Q: A proline sits on a strand of the target, a cation transporter, with a helix of an 86-residue minibinder lying across it. What are the sequences?

The target, possibly a single domain, is: MNLHQLNTEARAGHVDELNLIAIEGGDYLLEARVKGRAHPLDDARGKRLRVHSVEDARQLLQSLPLLSMNLVHWSVQDEMCGLGTHPEEDLKVPISQRSAW

The starting binder is: PELKEVILYEKGKNVHLVFVDENGIEYVEPNPDASKKEARKLRRFAKRVAKKMGIKLILKKKKYEKRNYQYFEMVIRMVFSVLRQN

Predicted complex (target, then binder):
């Protein structure tokens, strides 16, 4: 799923939540749950979209409708296998899609 | 840095999660437009972190207004590492 597709699904009210996934190395991945299914976000080249900070993610998403957004953490094993305990409540925390200022 | 406190500032929809280290440096996750559900999740998260890390939990019914702080993401990986433990 790319950002254009995400925007379309968000405007249609189909996006359940948006997860900003902290991975090793200090970068983040994005995942959208759409109609009950998890969809990784890709860049324009079809590679997994990476952002370098929470604020960079907020700037990238500023044109989208307000969504339920979370900060989550994957272990190194989750990153390598693509099989995660996608987060239970105690491994994710709500964050604002908008910048704090 | 060793975290000593977690503080939740809550007034209306303005909910800020703040961690304080041993030197008094504050690490902030702002939530300026939290839903009732998000506020409840933030309170639950703050309580679980305080219990798991053995640090003080403080609830304040006011907005967070400090000018100089670090972002919570500076400590997020350490916090999640503690929560992932048994």
């Amino acid at each position: 799923m790319n950002l254009h597709q995400l925007n379309t699904e968000a405007r249609a009210g189909h996006v359940d939540e948006l997860n900003l996934i902290a991975i090793e190395g200090g970068d983040y991945l994005l995942e959208a749950r759409v109609k009950g299914r998890a969809h990784p976000l890709d860049d324009a080249r079809g590679k997994r979209l990476r952002v370098h900070s929470v604020e960079d993610a907020r700037q990238l998403l500023q044109s989208l409708p307000l969504l339920s957004m979370n900060l989550v953490h994957w272990s190194v094993q989750d990153e390598m296998c693509g099989l995660g305990t996608h987060p239970e409540e105690d491994l994710k925390v709500p964050i604002s899609q908008r910048s704090a200022w | 840095p060793e975290l000593k406190e977690v503080i939740l500032y809550e007034k209306g929809k303005n909910v800020h999660l703040v961690f304080v280290d041993e030197n008094g440096i504050e690490y902030v996750e702002p939530n300026p437009d939290a839903s009732k559900k998000e506020a409840r999740k933030l309170r639950r998260f703050a309580k679980r972190v305080a219990k798991k890390m053995g640090i003080k939990l403080i609830l304040k019914k006011k907005k967070y207004e400090k000018r100089n702080y670090q972002y919570f993401e500076m400590v997020i990986r350490m916090v999640f590492s503690v929560l992932r433990q048994n």

A: All the structures and outcomes here are computed predictions, with no experimental check. The binder's first helix covers target Pro94 and its neighbors, its second helix reaches from target Ala22 and Val54 to Leu71 and Leu91, and one strand runs past target Ile95. Each candidate carries changes to the template, the best binder so far.

Q: Should E38T be considered a downgrade from the starting design?

A: No, it is predicted to be a lateral move, and the template stays. Glu38, in the binder's first helix, rests against target Pro94, and threonine does too. This contact seems to need no charge.

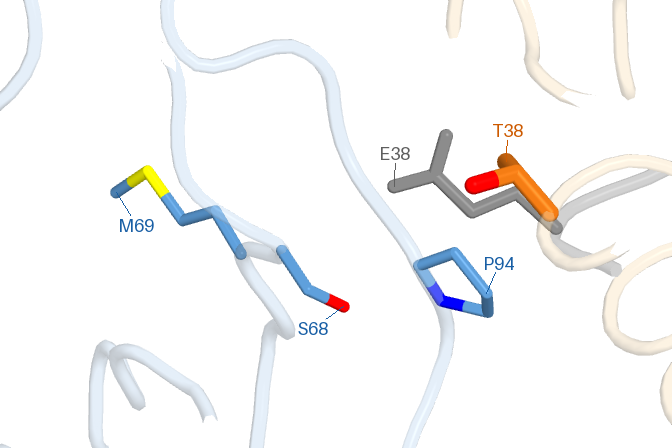
E38T near target Ser68, Met69 and Pro94, with the old side chain gray, the new one orange and target residues blue. Only one of the repeated predictions is pictured each time, with dashes for its possible hydrogen bonds; the text goes by what most predictions agree on, which may be fewer bonds.

Q: Would R84Y mature affinity?

A: No, predicted affinity stays flat, so it is not kept. Arg84, in the binder's second helix, hydrogen-bonds to target His73 and lies against Ser75 and Leu91. Tyrosine retains only Leu91, while binder Phe80 trades target Leu91 for Val93. Those hydrogen bonds appear dispensable.

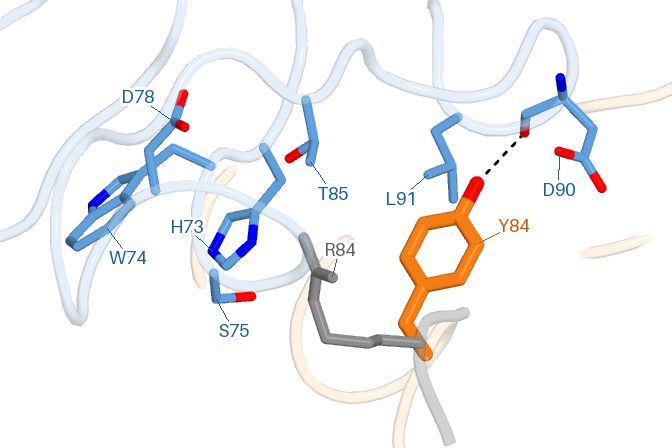
R84Y with target His73, Ser75 and Leu91.

Q: Is Y71S an improvement over the template?

A: Yes, a predicted improvement, and it becomes the template. Neither side chain at this binder loop position makes lasting contact with the target, but neighboring Phe72 now settles against target Val93. Removing the bulky ring may help indirectly.

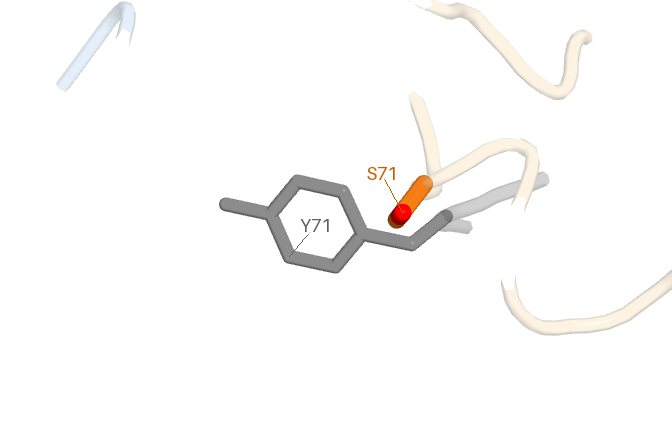
Y71S, with no target residue near enough to draw.

Q: Does S81E cost any binding?

A: No, it gains binding in the prediction and is carried forward. Ser81, in the binder's second helix, makes no regular contact, whereas the longer glutamate just reaches target His73, a plausible polar partner. Binder Phe80 adds target Val93, and binder Arg84 gives up its hydrogen bonds to His73. Which shift matters is unclear.

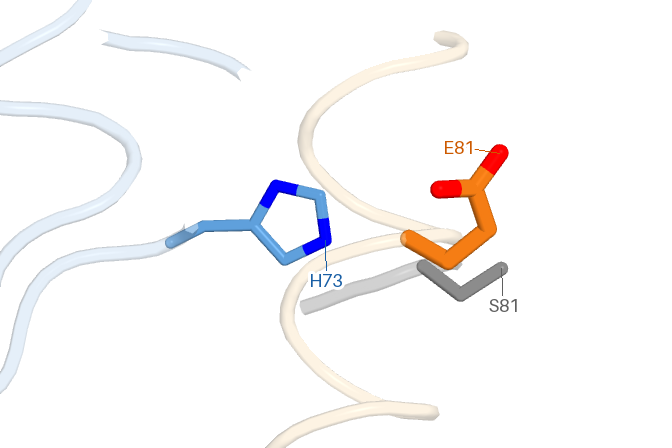
S81E beside target His73.

Q: Is the Q85S candidate a better binder, worse, or equivalent?

A: Equivalent, as modelled, so the template stands. Near the binder's C-terminus, neither glutamine nor serine engages the target.

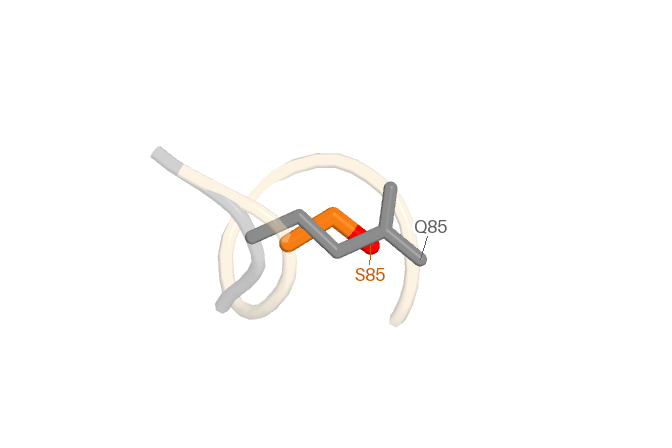
Q85S, with no target residue in drawing range.

Q: Are E73F, F80L and L83V together a downgrade?

A: Yes, a large predicted downgrade. All lie in the binder's second helix. Glu73 hydrogen-bonds to target Tyr28 and the Val54 backbone; phenylalanine cannot, and leans on Val54, Leu71 and Ile95 instead. Phe80 spreads over target Leu71 to His73 and Leu91 to Val93, while leucine keeps only Leu71 and His73. Binder position 83 hardly meets the target either way. Lost hydrogen bonds and thinner packing could both contribute.

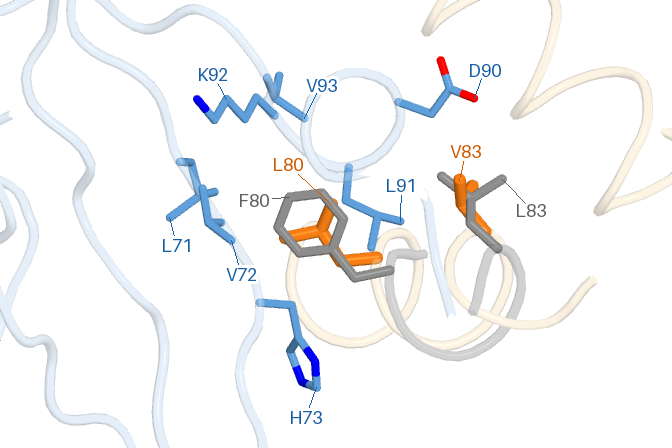
F80L and L83V among target Leu71, His73, Leu91 and Val93.

Q: Would L17I with E73D mature affinity?

A: No, the pair erodes predicted affinity. Binder Leu17, on a strand, grazes target Val93, and isoleucine loses that touch. Asp73 keeps the glutamate's hydrogen bonds but lies against target Ser53 in place of Val54. Binder Phe72 also leaves target Leu71 and Val93, and binder Glu29 loses its hydrogen bond to the target Ser96 backbone. The shorter acid may pull the helix out of position, though either change could be responsible.

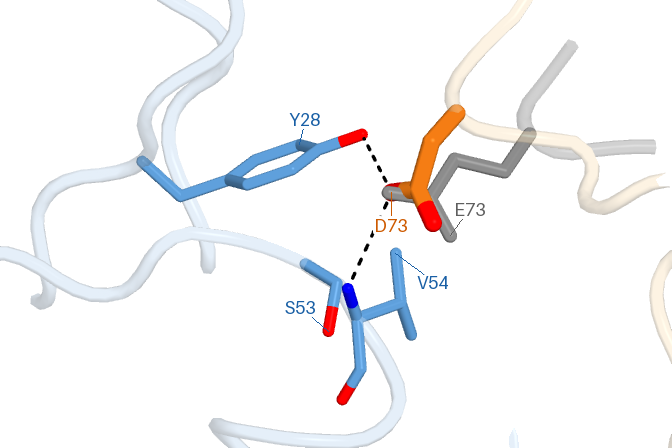
E73D with target Tyr28, Ser53 and Val54.

Q: Does F72Y improve on the template?

A: No, it is predicted to be a long step backward. Phe72, in the binder's second helix, nestles against target Leu71, Val93 and Ile95, but tyrosine only brushes Leu71. Binder Phe80 also loses target Val93, and binder Tyr69 meeting target Trp101 does not compensate. The added hydroxyl probably finds neither room nor a partner in this greasy patch.

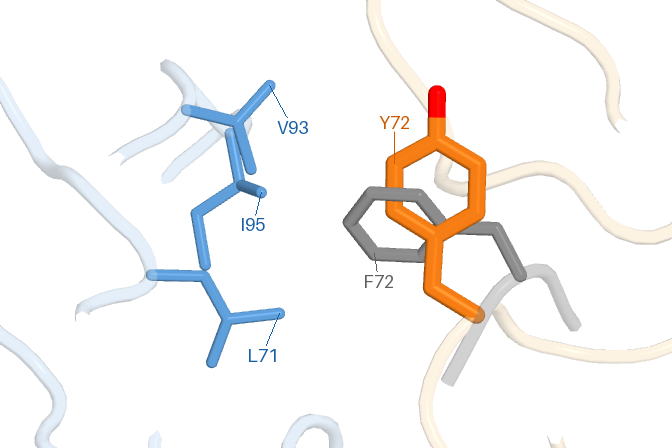
F72Y against target Leu71, Val93 and Ile95.

Q: Does R84I cost anything?

A: Yes, predicted binding is lost. By now binder Arg84 rests only on target Leu91, and isoleucine adds His73. However, binder Phe72 loses target Ile95 and binder Phe80 loses target Val93. Since tyrosine is tolerated here, isoleucine's branching close to the backbone may be what unsettles the helix.

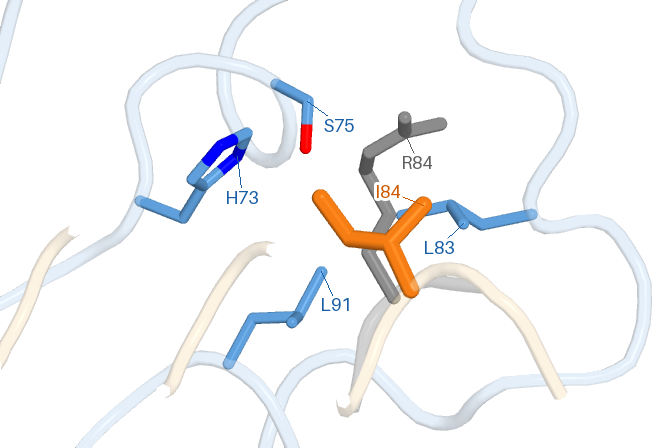
R84I near target His73, Ser75 and Leu91.

Q: How does F80K rate: better, worse, or equivalent?

A: Far worse in the prediction. Binder Phe80 bridges the target stretches around Leu71 and Leu91, and with lysine there is no reliable bound arrangement to inspect. A flexible, charged chain is presumably a poor substitute for a broad ring on this largely nonpolar surface.

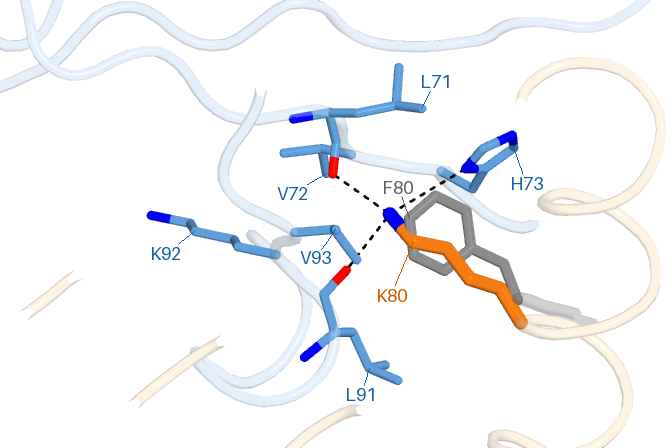
F80K with target Leu71 to His73 and Leu91 to Val93.

Q: Should I25V with Q85S count as a downgrade?

A: No, the computed result is essentially level, and neither is kept. Binder position 25, on a strand, and position 85 stay clear of the target before and after.

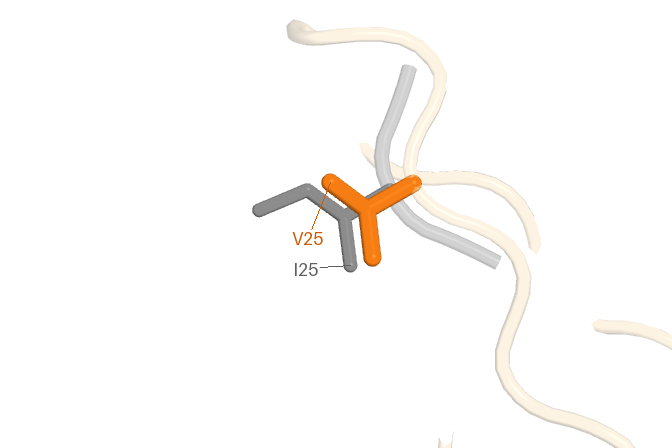
I25V, with no target residue close enough to show.

Q: Would E2I, K41M and R84A together mature affinity?

A: Yes, predicted affinity rises, and all three enter the template. Binder position 2 is in a loop that does not engage the target. In the first helix, Lys41 lies on target Pro94, and methionine extends that contact to Lys92, perhaps because a neutral chain sits more easily beside a positive one. Binder Ala84 still meets target Leu91. No single change can take the credit.

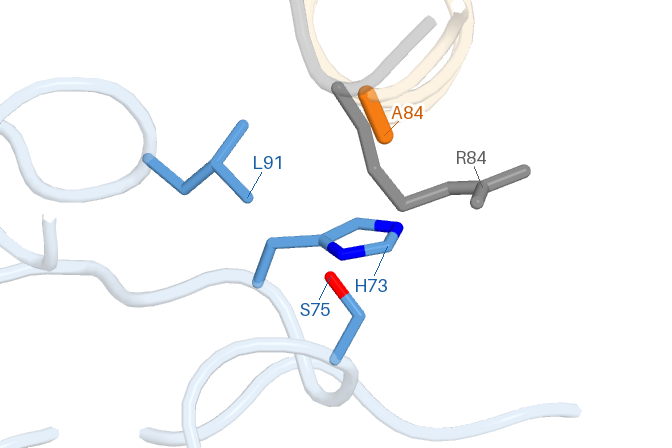
R84A near target His73, Ser75 and Leu91.

Q: Is E38Q an improvement?

A: No, it is predicted to be on par, and Glu38 stays. Glutamine covers target Pro94 as glutamate does, again suggesting that charge matters little here. Binder Tyr69 picks up target Trp101 without evident benefit.

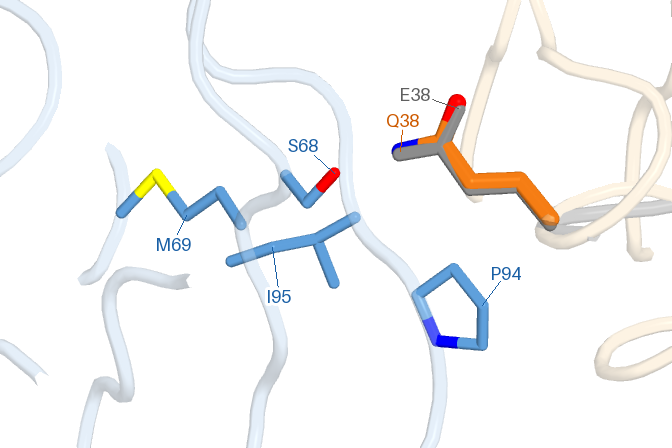
E38Q with target Ser68, Met69, Pro94 and Ile95.

Q: Do M41W, R44E and R48Y cost binding?

A: Yes, the predicted loss is large, and the binder has no dependable placement. In the template's first helix, Met41 covers target Lys92 and Pro94, Arg44 forms salt bridges with target Glu89 and Asp90, and Arg48 pairs with Asp90. The changes remove both positive charges and set an acid opposite acids. Repulsion is a likely cause, though tryptophan's bulk could also matter.

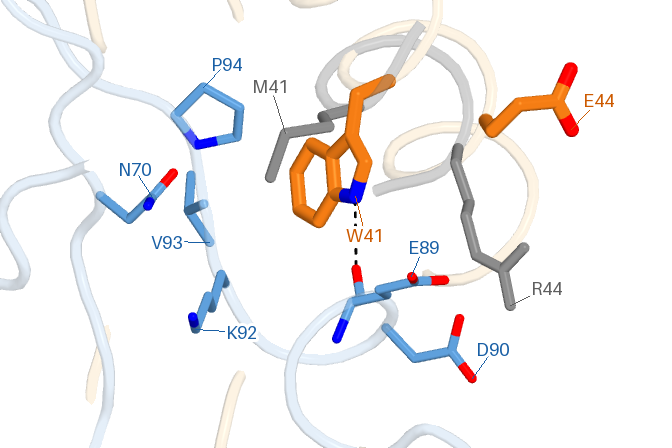
M41W and R44E near target Glu89, Asp90, Lys92 and Pro94.

Q: Is M41K with S71N better, worse, or equivalent?

A: A worse binder, by prediction. Lysine at binder position 41 keeps target Pro94 but loses Lys92, while binder Asn71 skims target Arg58 and Trp101, which serine leaves alone. This fits a preference for methionine at 41, but the two effects cannot be separated.

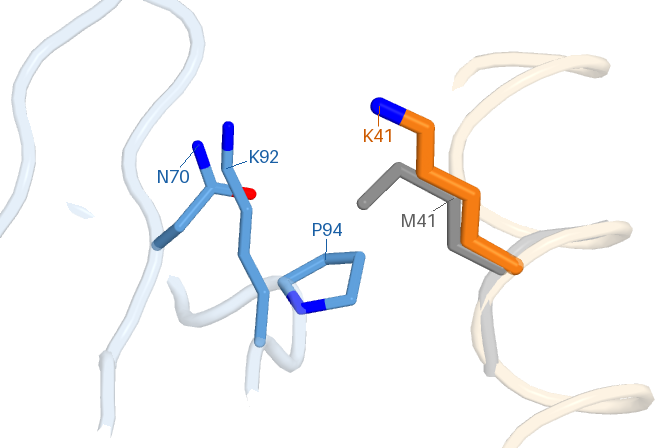
M41K beside target Asn70, Lys92 and Pro94.

Q: Are M41L, E73Y and E81S a downgrade?

A: Yes, a steep predicted downgrade. Binder Leu41 holds target Pro94 but not Lys92. Binder Tyr73 gains a hydrogen bond to target Arg58 but forfeits those to Tyr28 and the Val54 backbone. It also moves onto target Leu71 and Ile95, possibly crowding out binder Phe72, which loses both. Binder Ser81 drops the hydrogen bond that Glu81 now makes to target His73. Any of these could contribute.

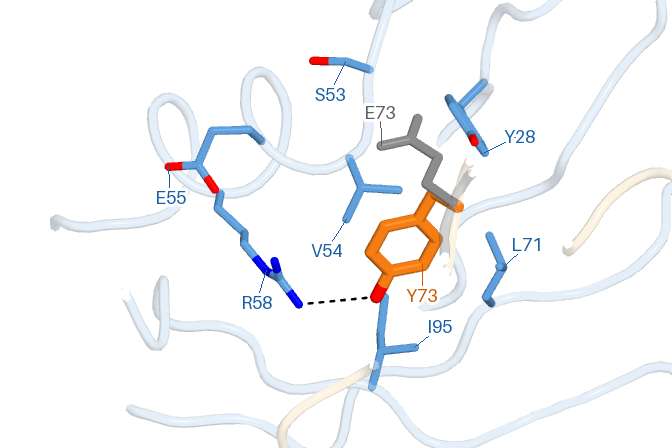
E73Y among target Tyr28, Val54, Arg58, Leu71 and Ile95.

Q: Would N31V with K63P mature affinity?

A: Yes, the pair is predicted to mature it, and both are kept. Asn31, on a binder strand, only skims target Pro94, Ile95 and Ser96, whereas valine sits firmly on Ile95. Valine suits both a strand and a nonpolar partner. Binder position 63 makes no lasting target contact, though proline might stiffen its loop, so the credit remains uncertain.

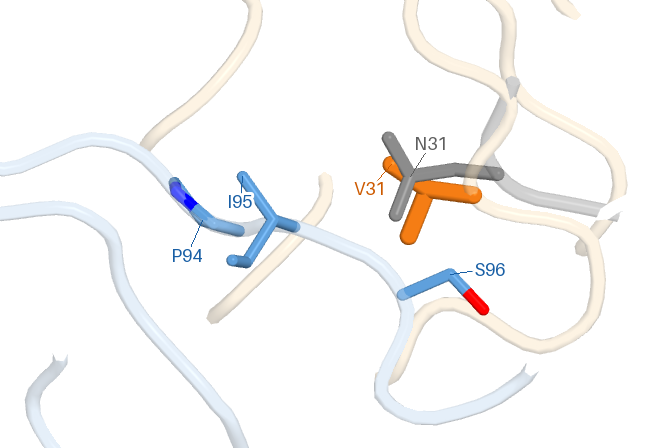
N31V against target Pro94, Ile95 and Ser96.

Q: Which design comes out best overall?

A: That last candidate, carrying E2I, N31V, K41M, K63P, Y71S, S81E and R84A. It is predicted to bind far better than the start, with a confidently modelled interface.

Its sequence is: PILKEVILYEKGKNVHLVFVDENGIEYVEPVPDASKKEARMLRRFAKRVAKKMGIKLILKKKPYEKRNYQSFEMVIRMVFEVLAQN

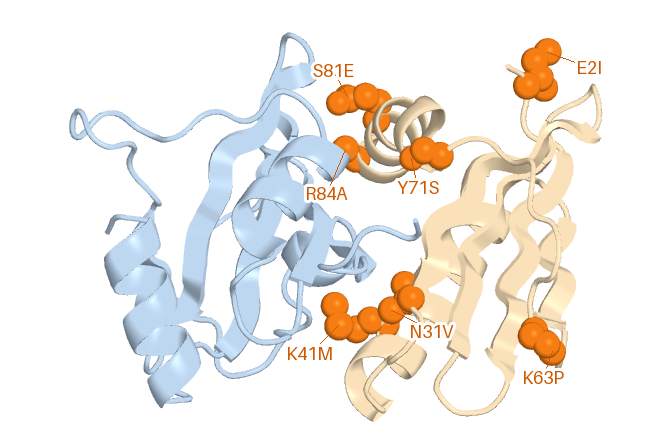
The final complex, with the target pale blue, the binder pale orange and side chains that differ from the start as orange spheres.

Q: What does this target want from a binder?

A: The predictions favor phenylalanines at binder positions 72 and 80, covering the nonpolar surface around target Leu71 and Val93. A hydroxyl at 72 or lysine at 80 is enough to do severe damage. Binder Val31 on target Ile95 and binder Met41 on target Lys92 and Pro94 extend this packing, though both arrive alongside other changes.

Around that core, the predictions favor matched polar groups: binder Glu73 for target Tyr28 and the Val54 backbone, binder Glu81 for target His73, and binder Arg44 and Arg48 for the acidic patch at target Glu89 and Asp90. Candidates that replace Glu73 or those arginines all fare worse, always with other changes present. Binder Arg77 bonding to the target backbone around Gly26, and binder Glu29 pairing with target Arg58, also feature in the interface but are never varied.

A small serine is favored at binder position 71, and alanine is accommodated at 84, where isoleucine is best avoided. Binder positions 25, 38 and 85 appear indifferent to the changes tried.